The target was 7,8-dihydroneopterin aldolase from Armatimonadota.

Target sequence: MDTIHLSGLEFYGFHGASDEEQKIGHRYSIDASLHVDTLAAGQTDNLALTVNYAEVATCLLEIGTKTQFRLIEALIEVCAKEVFARFPLVQSLELTISKRLPPTPFIVESVGVTIHRERVARDTFSPPLA

Starting minibinder sequence: GSRRIIRRLRRIIRILKRLMDIVLKLIDRLQKSDDDHHAIIRILFDILDILRILVFRLIARLKYVEARAGGHNHRDPYDFFTYYV

This is the structural model for those sequences.
């Protein structure tokens, strides 16, 4: 499975566990690795057979700037779900969302969460398990 | 006394928050412009980093001063924040 990269996609967002963080906001960064089979697109020079990374970036920025969560763990799950919903060629992904220069008693450049998710089968007819 | 310090800290924090809002609105306007403003937007984000750090430090100091004025034990200003991502 081939990879399409987005690195250092920045936005200003208002997430955080405390009221102060949610009111003041933070500078966030998203890194995405999208696992897509690009062979057919490469062989045919056909844009319809791959993923437009600008559209993925727009999707992620919309979520990051227009939602508010206490936990980045929650934000990043919504991001992954929406990427799968909007970009059917994406078979799996790795996302990292980082908070730049958090207000901590120690010096750190960023803190963040990385997840790896695979497209979950959306069969409505899968038999239930006990 | 401590009431005077608290009032001064609250005023400074409010001013800095207003400056941050102005910078955020400017970034939003530049991002919606037809012209490429990438370099200036990056500088504005760096300015926001400075303002944000100052606001958080002053809020921590305000909470510390408020706790001492209420007769609570001494606490590190950073004890009033939670450290979740």
């Amino acid at each position: 499975m081939d990879t399409i990269h987005l690195s250092g996609l920045e936005f200003y967002g208002f997430h955080g566990a405390s009221d102060e963080e949610q009111k003041i906001g933070h500078r966030y960064s998203i890194d995405a690795s999208l696992h897509v089979d690009t062979l057919a697109a490469g062989q045919t020079d056909n844009l319809a057979l791959t993923v437009n990374y600008a559209e993925v970036a727009t999707c992620l920025l919309e979520i990051g700037t227009k939602t508010q969560f206490r936990l980045i763990e929650a934000l990043i799950e919504v991001c992954a779900k929406e990427v799968f919903a909007r970009f059917p060629l994406v078979q799996s992904l790795e996302l990292t969302i980082s908070k730049r220069l958090p207000p901590t008693p120690f010096i750190v450049e960023s803190v963040g969460v990385t997840i790896h998710r695979e497209r979950v089968a959306r069969d409505t007819f899968s038999p239930p398990l006990a | 006394g401590s009431r005077r310090i608290i009032r001064r800290l609250r005023r400074i924090i409010r001013i800095l928050k207003r400056l941050m809002d102005i910078v955020l609105k400017l970034i939003d306007r530049l991002q919606k412009s037809d012209d490429d403003h990438h370099a200036i937007i990056r500088i504005l984000f760096d300015i926001l980093d400075i303002l944000r750090i100052l606001v958080f430090r002053l809020i921590a100091r305000l909470k510390y001063v408020e706790a001492r004025a209420g007769g609570h034990n001494h606490r590190d200003p950073y004890d009033f924040f939670t450290y979740y991502v």

All structures and binding outcomes here were computed predictions, and none was tested by experiment.

## Mutant 1: R52A

The starting design served as the first reference. R52A shortened an arginine in the binder's second helix that lay against target I24 and hydrogen-bonded to the backbone of target R100 and L101.

The result was a predicted gain, and this mutant became the reference. A52 only grazed target Y12, I24 and G25. Binder F45 shifted from target Y12 to F11, and binder D49 settled against target R27. Removing a long, positive side chain near the target's R27 and R100 may have relieved crowding or repulsion that outweighed its hydrogen bonds.

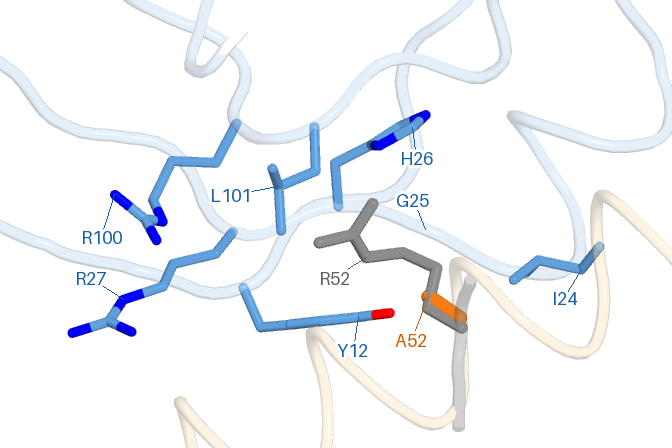
R52A near target I24, R100 and L101, with the old side chain in gray, the new one in orange and target residues in blue. Throughout, dashed lines are the polar contacts of just the one model drawn; only those that persist from model to model count as bonds in the text.

## Mutant 2: F56V

Binder F56, a turn further along the helix, spread its ring across target E20, E21, I24, H26 and P103. It was replaced with valine.

The modelled interface deteriorated, so F56 stayed. V56 reached only I24 and P103. New contacts elsewhere, from binder L24 to target F14 and from binder F80 to target S18 and E20, did not compensate. Valine was probably too small to cover this broad patch.

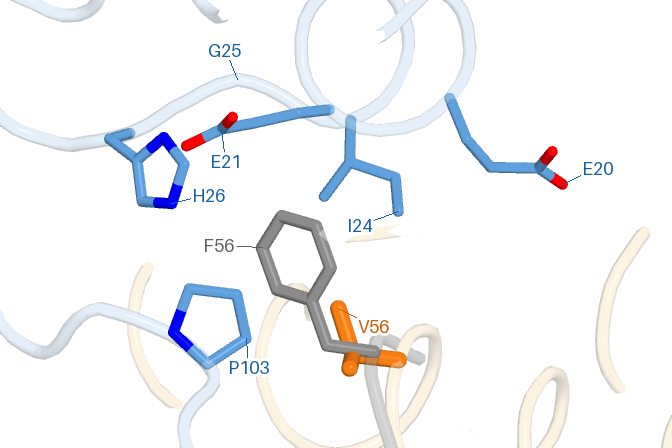
F56V with target E20, E21, I24, H26 and P103.

## Mutant 3: I53F

I53F put an aromatic ring in place of a second-helix isoleucine that rested on target L101.

Predicted binding was essentially unchanged, and the reference kept I53. F53 also lay on L101, while binder K17 picked up a contact with target I24. Either hydrophobic side chain seemed able to cover the leucine, and the larger one found no further partner.

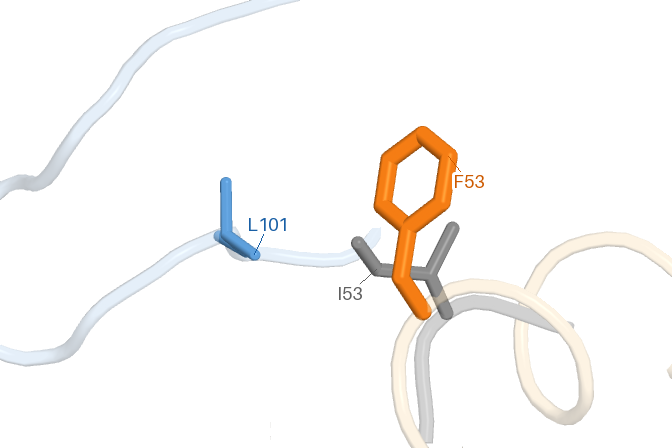
I53F beside target L101.

## Mutant 4: D49E

Binder D49, also in the second helix, formed salt bridges with target R27 and R100 and touched L101. D49E lengthened it by a methylene group.

The replacement was computed to be neutral and was not retained. E49 preserved those interactions and lay closer along R100, and binder F45 reached target E10. The flexible arginines could apparently accommodate a carboxylate at either length.

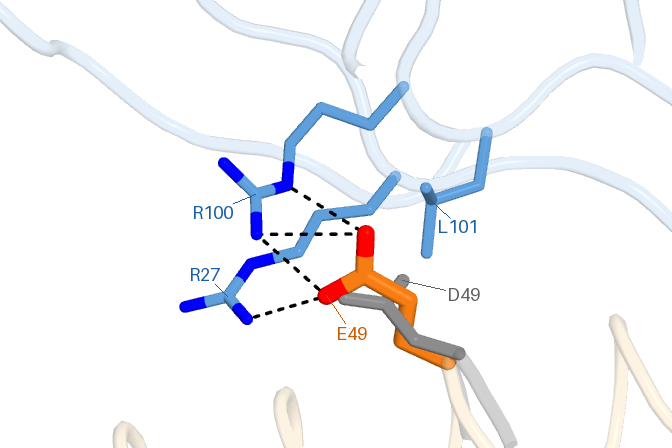
D49E with target R27, R100 and L101.

## Mutant 5: L48F

The neighboring binder residue, L48, sat against the ring of target Y12. This mutant enlarged it to phenylalanine.

A large predicted loss followed, and L48 was kept. F48 met target G25 and H26 instead of Y12. Binder R42 gained a salt bridge with target E10, but binder Y78 lost target P103. The rigid ring probably did not fit the leucine's space, and its displacement may have disturbed the wider interface.

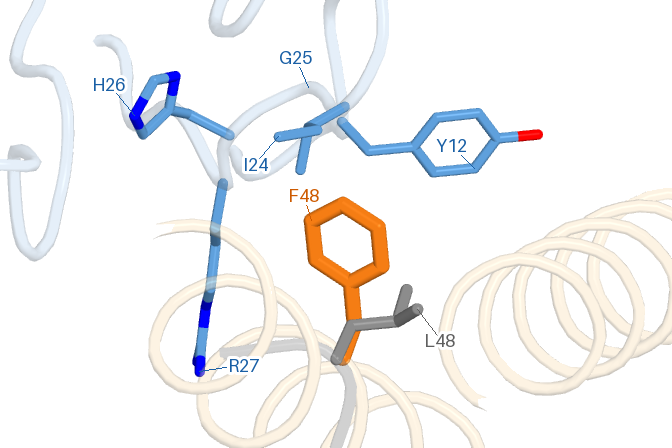
L48F among target Y12, G25 and H26.

## Mutant 6: V55A

V55A trimmed a valine in the binder's second helix that leaned on target I24.

The modelled interface improved, and the reference now carried both R52A and V55A. A55 still touched I24, and K17 in the binder's first helix gained a hydrogen bond to the backbone of target K23. The smaller side chain may have let the helices sit more snugly around I24. Alanine also suits a helix better than the β-branched valine does.

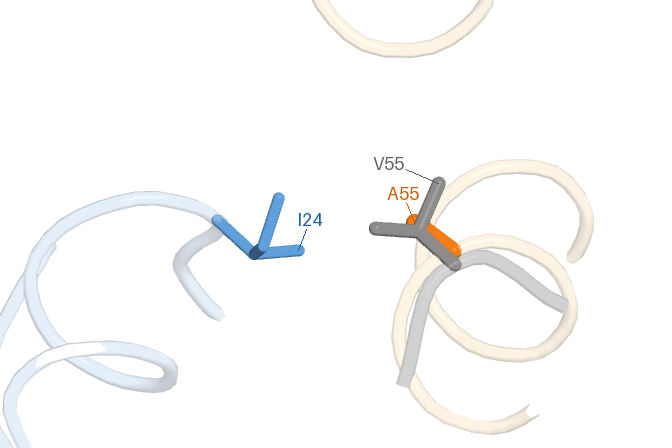
V55A beside target I24.

## Mutant 7: F81Y

F81, in the binder's C-terminal loop, made only glancing contact with target E20 and P103. F81Y added a hydroxyl to its ring.

The prediction hardly moved, and the reference stood. Y81 made firmer contact with P103, but its hydroxyl found no hydrogen-bond partner on the target, which may explain why it added so little.

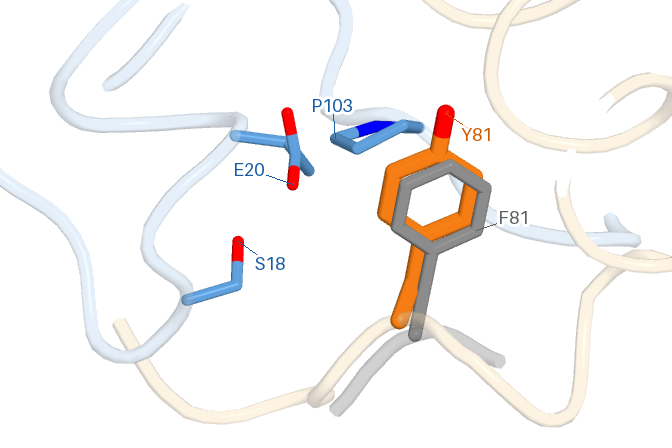
F81Y near target S18, E20 and P103.

## Mutant 8: V85I

The binder's last residue, V85, nestled among target I72, V111, G112 and V113, with a backbone hydrogen bond to target K99. It was replaced with isoleucine.

There was no appreciable predicted gain or loss, so valine remained. I85 kept the bond to K99 and the contacts with V111, G112 and V113. It also touched target E73 and now met I72 through a hydrogen bond between backbones. This largely nonpolar site appeared to accept either branched side chain.

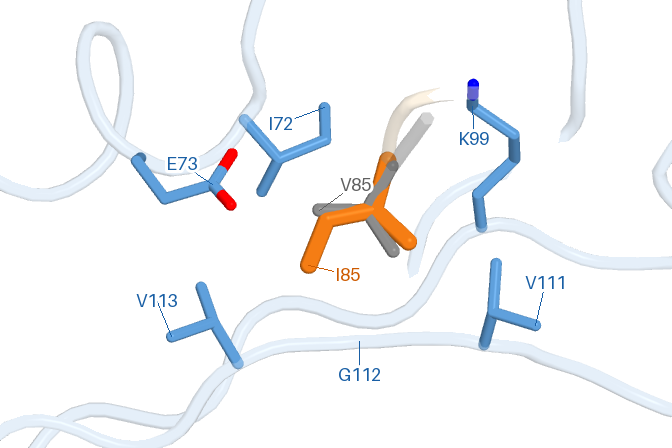
V85I with target I72, E73, K99 and V111 to V113.

## Mutant 9: D49Y

D49Y exchanged the binder aspartate that paired with target R27 and R100, and touched L101, for an uncharged aromatic residue.

This was computed to be strongly unfavorable, and D49 was kept. Y49 retained only the L101 contact, and the salt bridges were gone. Binder I53 slid from target L101 to P103, binder Y78 lost target P103 and T104, and binder F45 regained target Y12. Since glutamate had been tolerated, the missing negative charge was the likeliest cause, although the ring's bulk may have contributed.

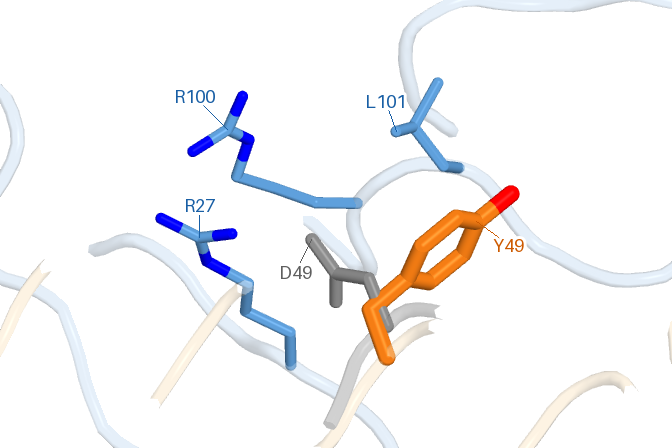
D49Y with target R27, R100 and L101.

## Mutant 10: Y84E

In the binder's terminal loop, Y84 lay against target A17 and L71 and made a backbone hydrogen bond to target K99. This mutant substituted glutamate.

Predicted binding stayed about level, and the replacement was not carried forward. E84 had no persistent contact with the target. Binder K63, Y78 and Y83 also lost close packing with target E20, P105 and T104, respectively. The contacts did not explain why these losses cost so little.

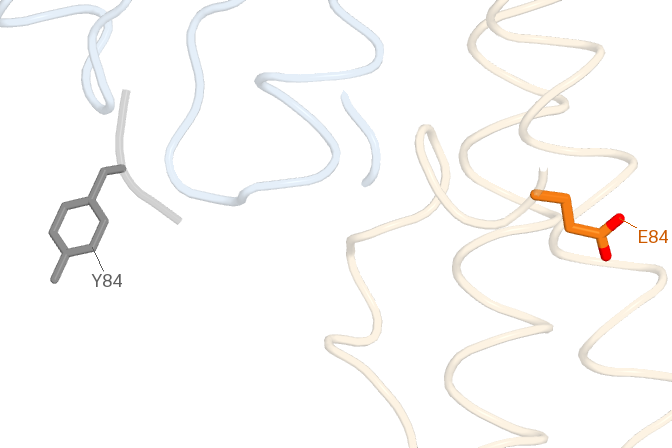
Y84E, with the old binder superimposed on the new pose and no target residue close enough to be drawn.

## Mutant 11: F45K

Binder F45, early in the second helix, rested against target F11 and R27. F45K made it flexible and positively charged.

The outcome was a predicted loss, which left the reference as it was. K45 formed a salt bridge with target E10 and still touched R27, but no longer reached F11. The new ion pair probably could not make up for placing a positive charge beside R27 and giving up a hydrophobic side chain.

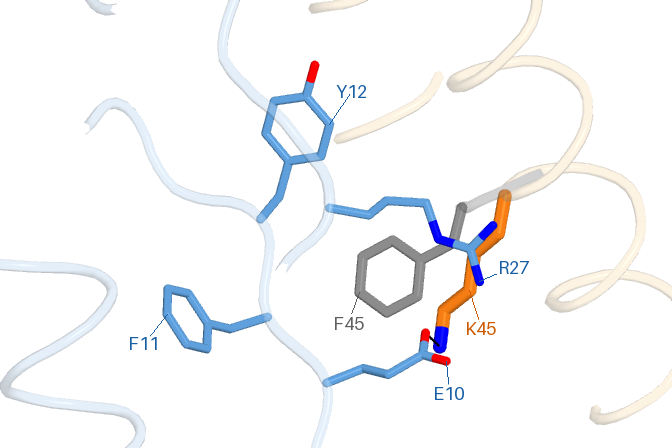
F45K with target E10, F11 and R27.

## Mutant 12: F45L

F45L replaced the same binder ring, which touched target F11 and R27, with an aliphatic side chain.

The modelled interface was about as good as the reference's, and F45 stayed. L45 lay against R27 alone. Both leucine and lysine had lost F11, so that contact seemed dispensable. The comparison pointed instead to a preference for an uncharged, hydrophobic neighbor for R27.

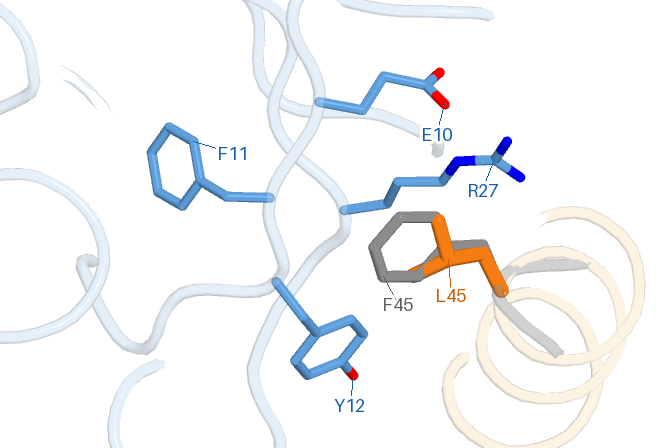
F45L with target E10, F11 and R27.

## Mutant 13: F81I

This mutant placed isoleucine at binder loop position 81, where phenylalanine had only brushed target E20 and P103.

The effect on computed binding was negligible, and it was not adopted. I81 touched target P103 and T104. Like tyrosine, it made closer contact without any predicted benefit, suggesting that this position contributed little.

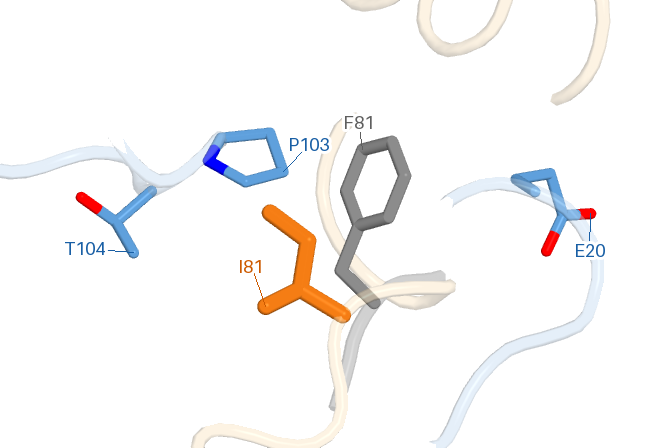
F81I near target E20, P103 and T104.

## Mutant 14: K63R

Binder K63, late in the second helix, lay along target E20 and formed a salt bridge with it. K63R kept the charge but changed the group carrying it.

Neither a gain nor a loss was predicted, so lysine remained. R63 held the salt bridge without the close packing, and binder V85 lost its contact with target G112. The basic side chains appeared interchangeable here.

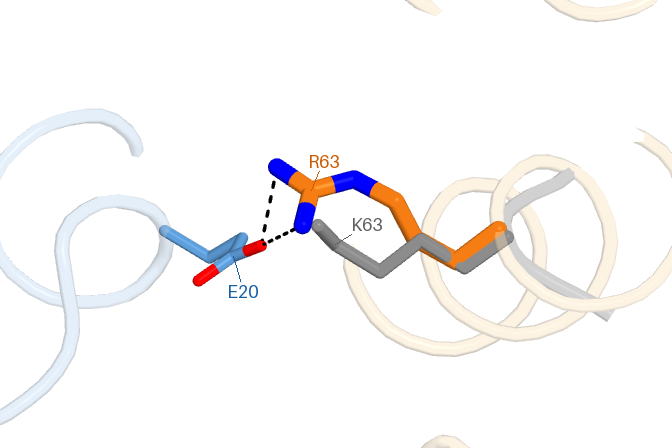
K63R beside target E20.

## Mutant 15: K63N

K63N replaced the same binder lysine, the salt-bridge partner of target E20, with a shorter, neutral amide.

This too was computed to be neutral, and the reference was unchanged. N63 scarcely reached E20, and the salt bridge disappeared. The pair was probably worth little, as is common for ion pairs that water can readily solvate.

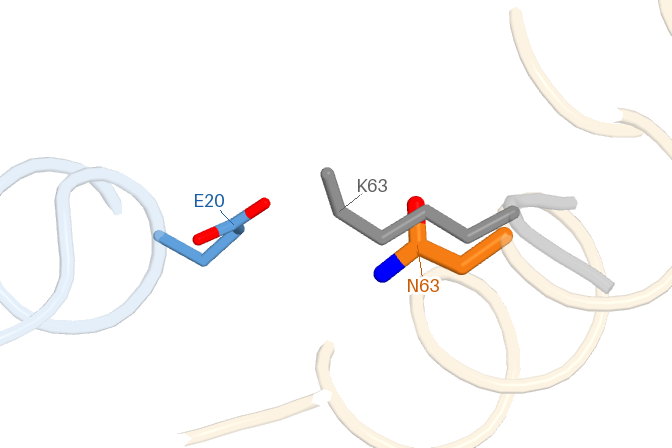
K63N beside target E20.

## Mutant 16: A52V

Binder A52, introduced in the first mutant, only skimmed target Y12, I24 and G25. A52V enlarged it modestly.

The modelled interface held steady, and alanine was kept. V52 made firmer contact with Y12, while binder D49 lost its close packing against target R27 but kept the salt bridge. The site seemed to have room for either small nonpolar residue, consistent with arginine's length or charge having been the drawback.

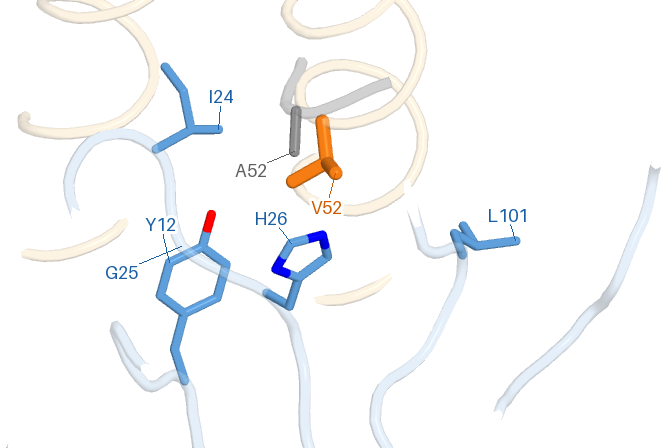
A52V among target Y12, I24 and G25.

## What the predictions favored

The best design carried R52A and V55A. It showed a predicted gain over the starting design, and its interface was modelled with confidence.

Final sequence: GSRRIIRRLRRIIRILKRLMDIVLKLIDRLQKSDDDHHAIIRILFDILDILAILAFRLIARLKYVEARAGGHNHRDPYDFFTYYV

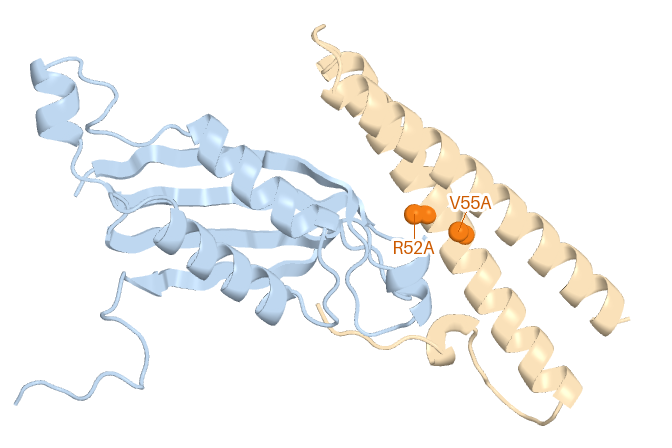
The final complex, with the target in pale blue, the binder in pale orange and the side chains at replaced positions 52 and 55 as orange spheres.

The predictions placed the heart of the interface on the binder's second helix. They favored aspartate or glutamate at 49 to meet target R27 and R100, leucine at 48 against target Y12, and a broad ring at 56 over target E21, I24, H26 and P103. Small nonpolar residues were preferred between these anchors: alanine or valine at 52, and alanine at 55 against target I24. Hydrophobic residues suited 45 (phenylalanine or leucine, beside target R27) and 53 (isoleucine or phenylalanine, on target L101).

Binder positions 63, 81, 84 and 85 tolerated every replacement tried, although 85 was tested only conservatively. Other contacting binder residues, including M20, L24, D46, I59, Y78 and Y83, were never varied, so their importance remained unknown.

The predictions argued most strongly against phenylalanine at 48 and against trading the acid at 49 for tyrosine. They also disfavored shrinking F56, adding bulk at 55, and placing positive side chains at 45 or 52, near the target's arginines.